Researcher: The target is a plasmid stabilization protein from Nostocales.

Target sequence: MTPKPYILSEQAENDLAQIYAYIARDHQDAAERMLDKLLAACELLTDNPRIGQYRSDLTPLPVRFWLVHPRYFLIYRGENPVEIVRVLAANMDIARELTGE

Starting binder sequence: SRRAVKRRILEKIAVPAAASLTRLLRKSGDRRLSRAVFEYLMSEGGPEADREFWSAFGHLVSPELAAEIRLFRSPIRILGAEEYRAEIEAVRDA

Co-folded model of the target and the binder:
């Protein structure tokens, strides 16, 4: 049975667009490579939804974190389909970003 | 498909970048630069077209304008100029 395709939340789509834009202002090819890498990781999570880790130190939300080298977390929940809730830089205040503050 | 997801994400970038670029070019008032940017955005060429544009016009382009040109050029390279024709023509008409 093939798992359903992952879902990007509206906020996760905005996160990806912002990441792309930050990189593309200086390095157009690098932005494309990073976007492809992040989307490939979303595809990986579809087939492997339990490889990420819960981070109760960062959030009580039932979300897993998957690091995309070197610096972005895919923050996701559920399985079949996996929903990508946010895509955040590892150096951000992730707890604050997840509460909307 | 990955291409469909890319299109959704890149559209969130391309439309605002085109608007910002158009405002900056209008503020500059340099119609020769606006035409050169338009032709560059419509070009299908790769590294050679990039090199040609930036060597000829790079000294006329502020850092802010350069960033917006690069930002809008990037989705065009991936999805094609025809996808963003209206936005590109707004650049010419600035």
């Amino acid at each position: 049975m093939t798992p359903k395709p992952y879902i990007l939340s509206e906020q996760a789509e905005n996160d990806l667009a912002q990441i792309y834009a930050y990189i593309a202002r200086d390095h157009q090819d690098a932005a494309e490579r990073m976007l492809d890498k992040l989307l490939a990781a979303c595809e990986l999570l579809t087939d492997n939804p339990r490889i990420g880790q819960y981070r109760s130190d960062l959030t009580p939300l039932p979300v897993r974190f998957w690091l995309v080298h070197p610096r972005y977390f895919l923050i996701y929940r559920g399985e079949n389909p996996v929903e990508i809730v946010r895509v955040l830089a590892a150096n951000m205040d992730i707890a604050r970003e997840l509460t909307g503050e | 498909s990955r291409r469909a997801v890319k299109r959704r994400i890149l559209e969130k970038i391309a439309v605002p970048a085109a608007a910002s670029l158009t405002r900056l070019l209008r503020k500059s008032g340099d119609r020769r630069l606006s035409r050169a940017v338009f032709e560059y955005l419509m070009s299908e060429g790769g590294p050679e077209a990039d090199r040609e544009f930036w060597s000829a016009f790079g000294h006329l382009v502020s850092p802010e304008l350069a960033a917006e040109i690069r930002l809008f050029r990037s989705p065009i390279r991936i999805l094609g100029a025809e996808e963003y024709r209206a936005e590109i023509e707004a650049v010419r008409d600035a």

Modeller: All structures and outcomes here are computed predictions, not measurements.

Researcher: What does I78V do in the binder's fourth helix?

Modeller: It is expected to enhance affinity. Isoleucine rests against target Y20 and E32, while valine, one carbon smaller, keeps only E32. The shorter side chain may fit more easily, though the contacts alone don't explain the gain. This mutant becomes the incumbent, the design that further edits build on.

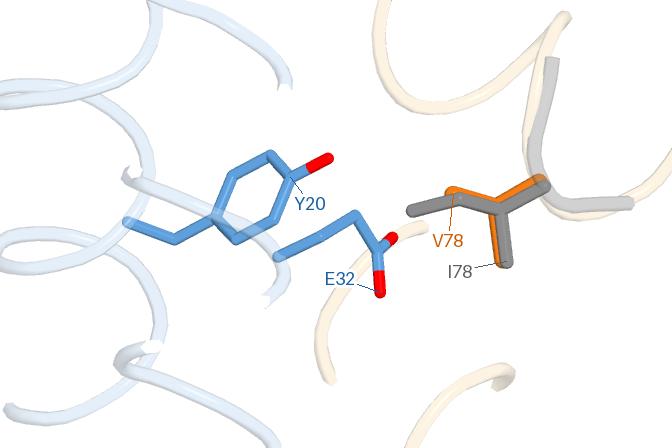
Binder edit I78V beside target Y20 and E32, with the old side chain gray, the new one orange and target residues blue. Only one of the repeated predictions is pictured each time, with dashes for its possible hydrogen bonds; the text counts only contacts that most of the models share.

Researcher: And S74T, a turn earlier in that helix?

Modeller: The predicted loss is large. Serine lies against target Y20 and Q28; threonine keeps Y20 and hydrogen-bonds to Q28. Meanwhile, binder R70 and R77 lose their packing against target R25 and Q28, respectively. The added methyl group may crowd a tight spot and displace its neighbours. S74 stays.

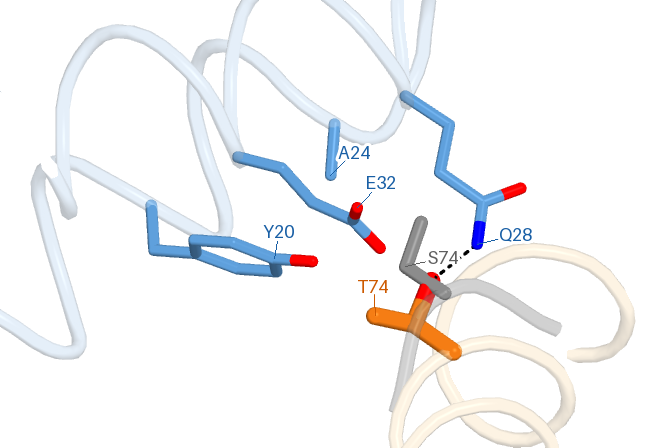
S74T with target Y20, A24, Q28 and E32.

Researcher: How does A67G, also in helix 4, fare?

Modeller: It gives a better predicted binder. Alanine touches target R25, which glycine hardly reaches. Binder R70 gains a hydrogen bond to the backbone of that arginine, although binder V78 leaves target E32. Removing the methyl may let the helix settle differently around R25. G67 joins V78 in the incumbent.

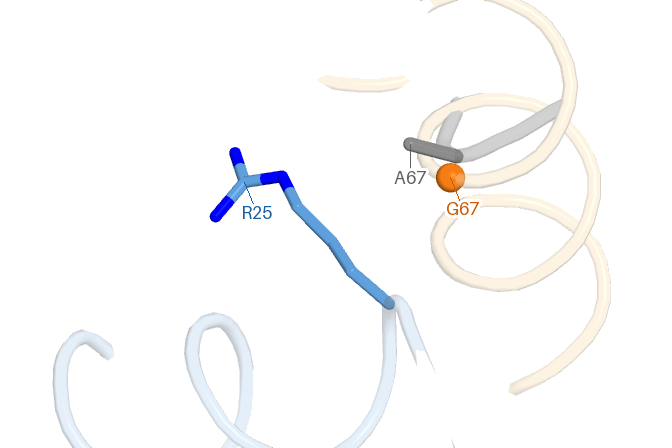
A67G beside target R25.

Researcher: What about L10H in helix 1?

Modeller: Predicted affinity is about the same. Histidine preserves leucine's contact with target Y20 and adds a hydrogen bond to target E32, while binder R2 gains a salt bridge to target D36. The cost of taking a polar ring out of water may offset these additions. The incumbent keeps L10.

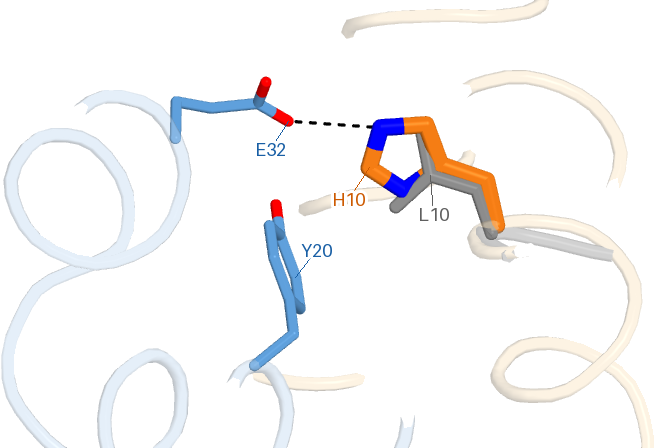
L10H with target Y20 and E32.

Researcher: What happens with S74N?

Modeller: It is expected to reduce affinity. Asparagine hydrogen-bonds to target Y20 and Q28 but gives up serine's packing on Y20. Binder R70 also loses target D26, and binder R77 loses its salt bridge to target D29. As with threonine, a larger side chain seems to gain local bonds at its neighbours' expense, so serine remains.

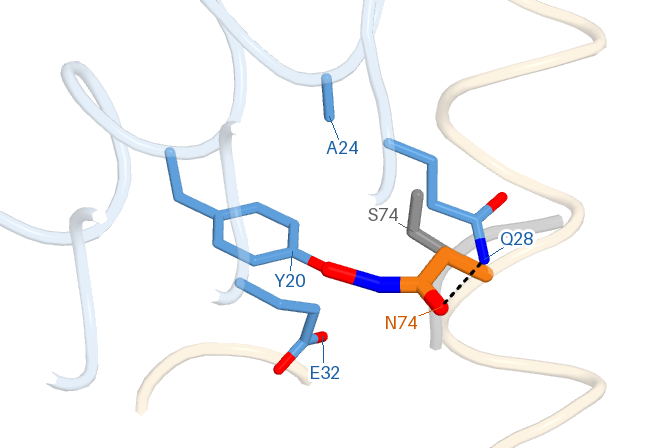
S74N among target Y20, A24, Q28 and E32.

Researcher: How does E68D in helix 4 compare?

Modeller: This mutant is a poorer predicted binder. Glutamate forms a salt bridge with target R25, whereas aspartate only grazes it, probably because it is one methylene shorter. Binder R70 also loses its hydrogen bond to the R25 backbone and its contact with target D26. E68 is retained.

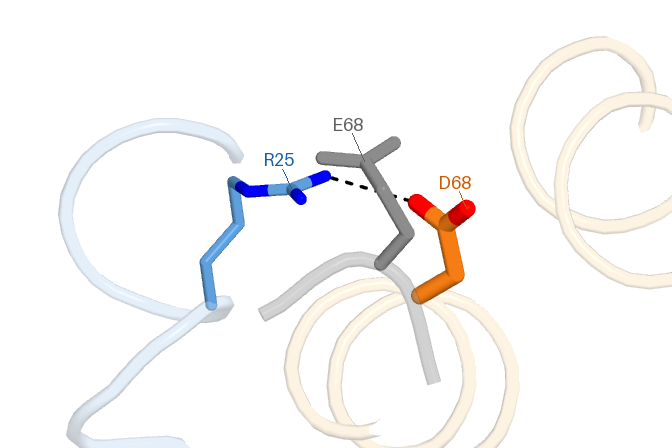
E68D beside target R25.

Researcher: And K6Y in helix 1?

Modeller: There is little predicted change. Lysine bridges to target E32 and D36 and lies along target L35 and L39; tyrosine keeps only L35. Binder R2 picks up the D36 bridge and binder R8 packs against target E13, which may compensate. The incumbent stands.

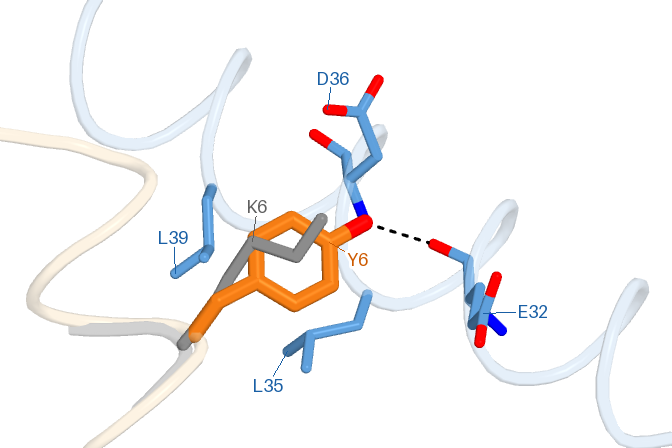
K6Y with target E32, L35, D36 and L39.

Researcher: What does I13V do, further along that helix?

Modeller: Expected affinity holds roughly level. Valine touches target A17 and Y20 as isoleucine does, suggesting that either branched hydrophobic side chain covers this patch. Contacts shift elsewhere, including loss of the bridge from binder R77 to target D29, with no clear net effect. I13 stays.

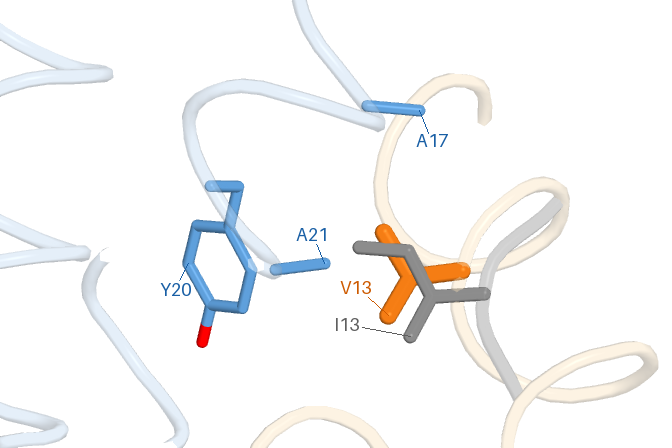
I13V with target A17, Y20 and A21.

Researcher: What is the outcome of E68W?

Modeller: A predicted loss. Tryptophan cannot replace the salt bridge to target R25 and finds no stable contact of its own. Binder R70 loses its hold on R25 too. Gains elsewhere, such as a hydrogen bond from binder S74 to target Y20, apparently fall short, and the edit is dropped.

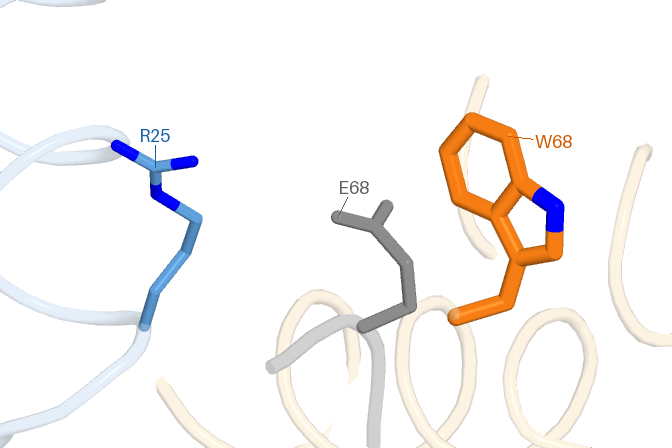
E68W beside target R25.

Researcher: How about R70K in helix 4?

Modeller: It is predicted to bind about as well as the incumbent. Lysine still lies against target R25, but lacks arginine's hydrogen bond to that backbone and its contact with target D26. Those two interactions therefore seem dispensable here, which cautions against crediting the hydrogen bond for the A67G gain. R70 is kept.

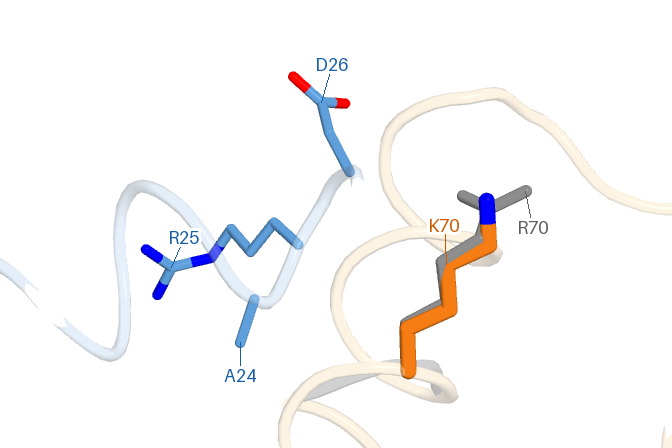
R70K with target A24, R25 and D26.

Researcher: And R8K in helix 1?

Modeller: Predicted affinity hardly moves. Both side chains form a salt bridge with target E13, and lysine also packs against it. The two positive residues appear interchangeable here, and the incumbent keeps R8.

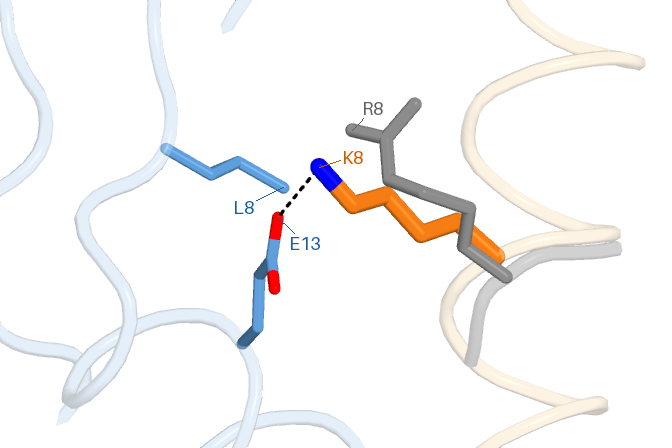
R8K with target L8 and E13.

Researcher: What does V5Y do near the start of that helix?

Modeller: It brings neither a predicted gain nor a loss. Valine touches only target L39. Tyrosine also reaches target Y6, L8 and E13 and hydrogen-bonds to the L8 backbone, while binder I9 loses target E13. The ring evidently has room, but the contacts don't explain why its wider reach brings no benefit. V5 remains.

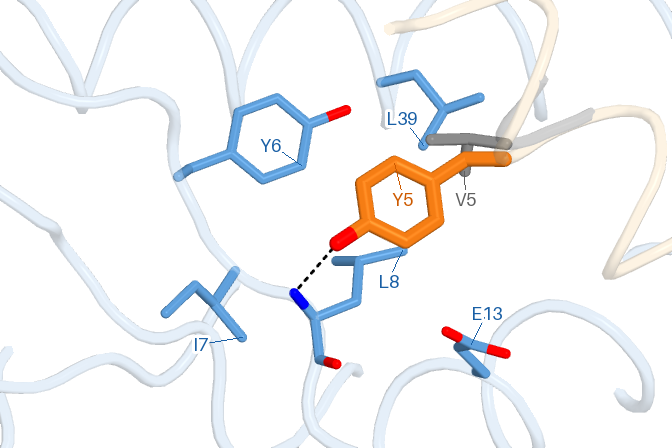
V5Y with target Y6, I7, L8, E13 and L39.

Researcher: How does E68K fare?

Modeller: It is expected to reduce affinity. The salt bridge to target R25 disappears, and lysine makes no lasting target contact, plausibly because its charge now matches the arginine's. Binder R70 again loses its backbone hydrogen bond and its contact with target D26. Glutamate stays.

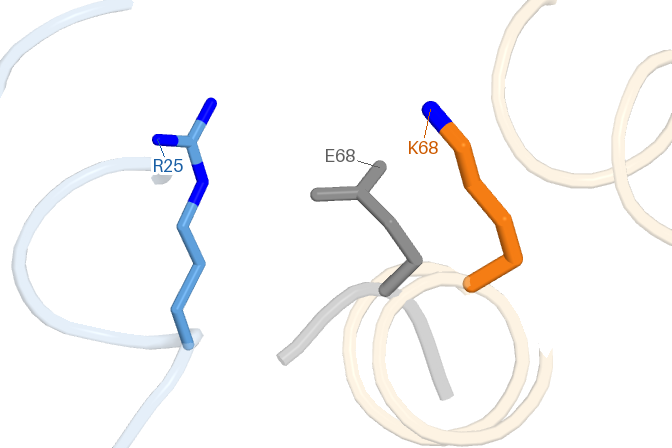
E68K beside target R25.

Researcher: What about P75I in helix 4?

Modeller: That is a predicted gain. Proline has no consistent target contact, and isoleucine only brushes target Y20. Elsewhere, binder Y40 in helix 2 and W54 in helix 3 gain hydrogen bonds to target Q28. Against that, helix 1 loses some packing, and binder D50 comes close to the similarly charged target D29. Replacing the rigid proline may change how the binder sits, so the benefit is probably indirect. I75 enters the incumbent alongside G67 and V78.

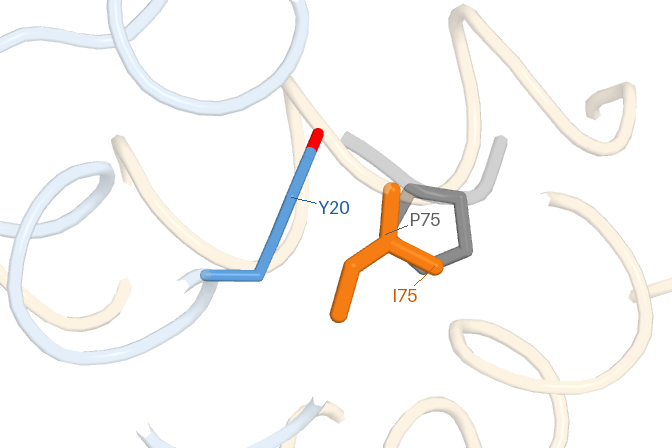
P75I beside target Y20.

Researcher: And R73F, nearby in that helix?

Modeller: Modelled affinity is essentially unchanged. Phenylalanine rests on target Q28 as arginine does. The hydrogen bonds from binder Y40 and W54 to Q28 vanish, but so does the close approach of binder D50 to target D29, and these effects may cancel. R73 stays.

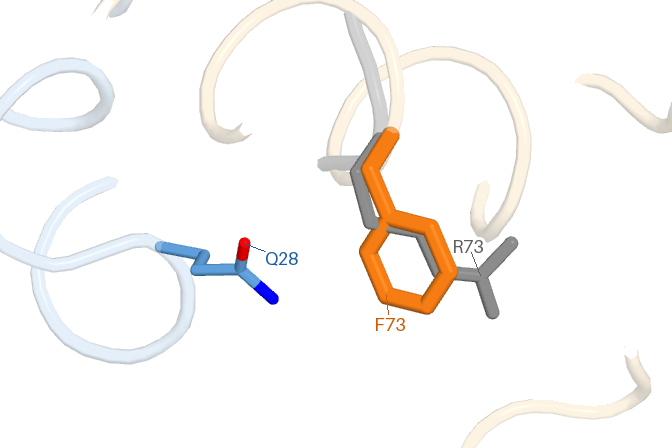
R73F beside target Q28.

Researcher: What does E68D do in the present incumbent?

Modeller: This time predicted affinity is about the same. With I75 present, aspartate keeps the salt bridge to target R25. The backbone of binder E64 also hydrogen-bonds to R25, and binder D50 no longer sits close to target D29. The shorter acid seems adequate when it can still reach its partner. The incumbent retains E68.

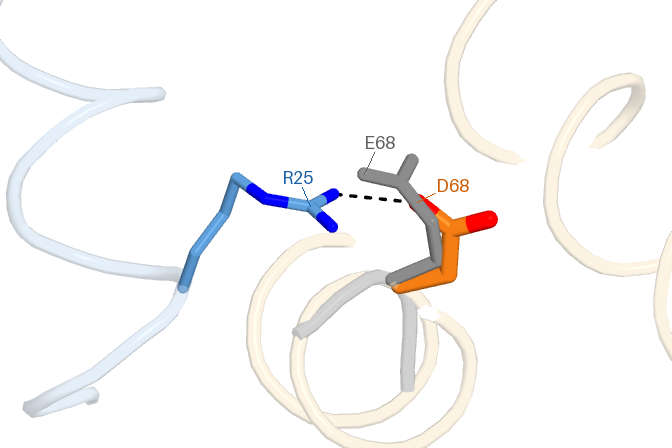
E68D with target R25.

Researcher: How does R8N in helix 1 compare?

Modeller: It is a comparable predicted binder. Arginine's packing and salt bridge with target E13 give way to a hydrogen bond from asparagine. Together with R8K, this suggests that a polar partner serves here even without a positive charge. The edit is not carried forward.

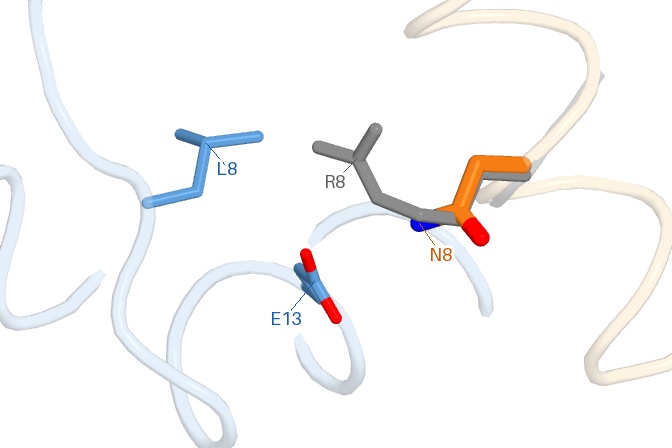
R8N with target L8 and E13.

Researcher: Which design comes out best overall?

Modeller: The incumbent carrying A67G+P75I+I78V, a far better predicted binder than the start, with a confidently modelled interface.

Its sequence is: SRRAVKRRILEKIAVPAAASLTRLLRKSGDRRLSRAVFEYLMSEGGPEADREFWSAFGHLVSPELAGEIRLFRSIIRVLGAEEYRAEIEAVRDA

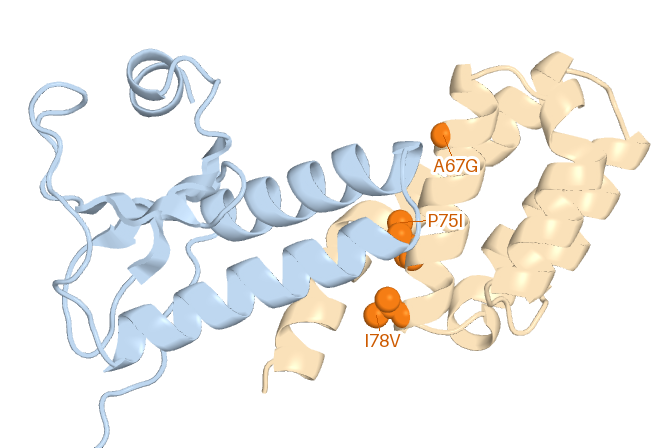
The whole final complex, with the target pale blue, the binder pale orange and the side chains changed by A67G+P75I+I78V as orange spheres.

Researcher: What does this target want from a binder?

Modeller: The predictions favor an interface carried by helices 1 and 4. In helix 1, hydrophobic binder residues V5, I9, L10 and I13 cover target L16, A17, Y20, L35 and L39. Around them, positive binder residues R2, K6, R8 and K12 pair with target E43, E32, D36 and E13. This helix tolerates each substitution tried, though none brings a predicted gain.

Helix 4 is more selective. Binder L71 lies against target Y20, A21 and R25, binder R70 and R73 touch target Q28, and binder R77 bridges to target D29. The predictions favor an acid at binder position 68 that reaches R25, most reliably glutamate, and a small serine at 74 against Y20 and Q28. They also favor glycine over alanine at 67, isoleucine over proline at 75, and valine over isoleucine at 78. They argue against tryptophan or lysine at 68, and against threonine or asparagine at 74, even though those two add hydrogen bonds.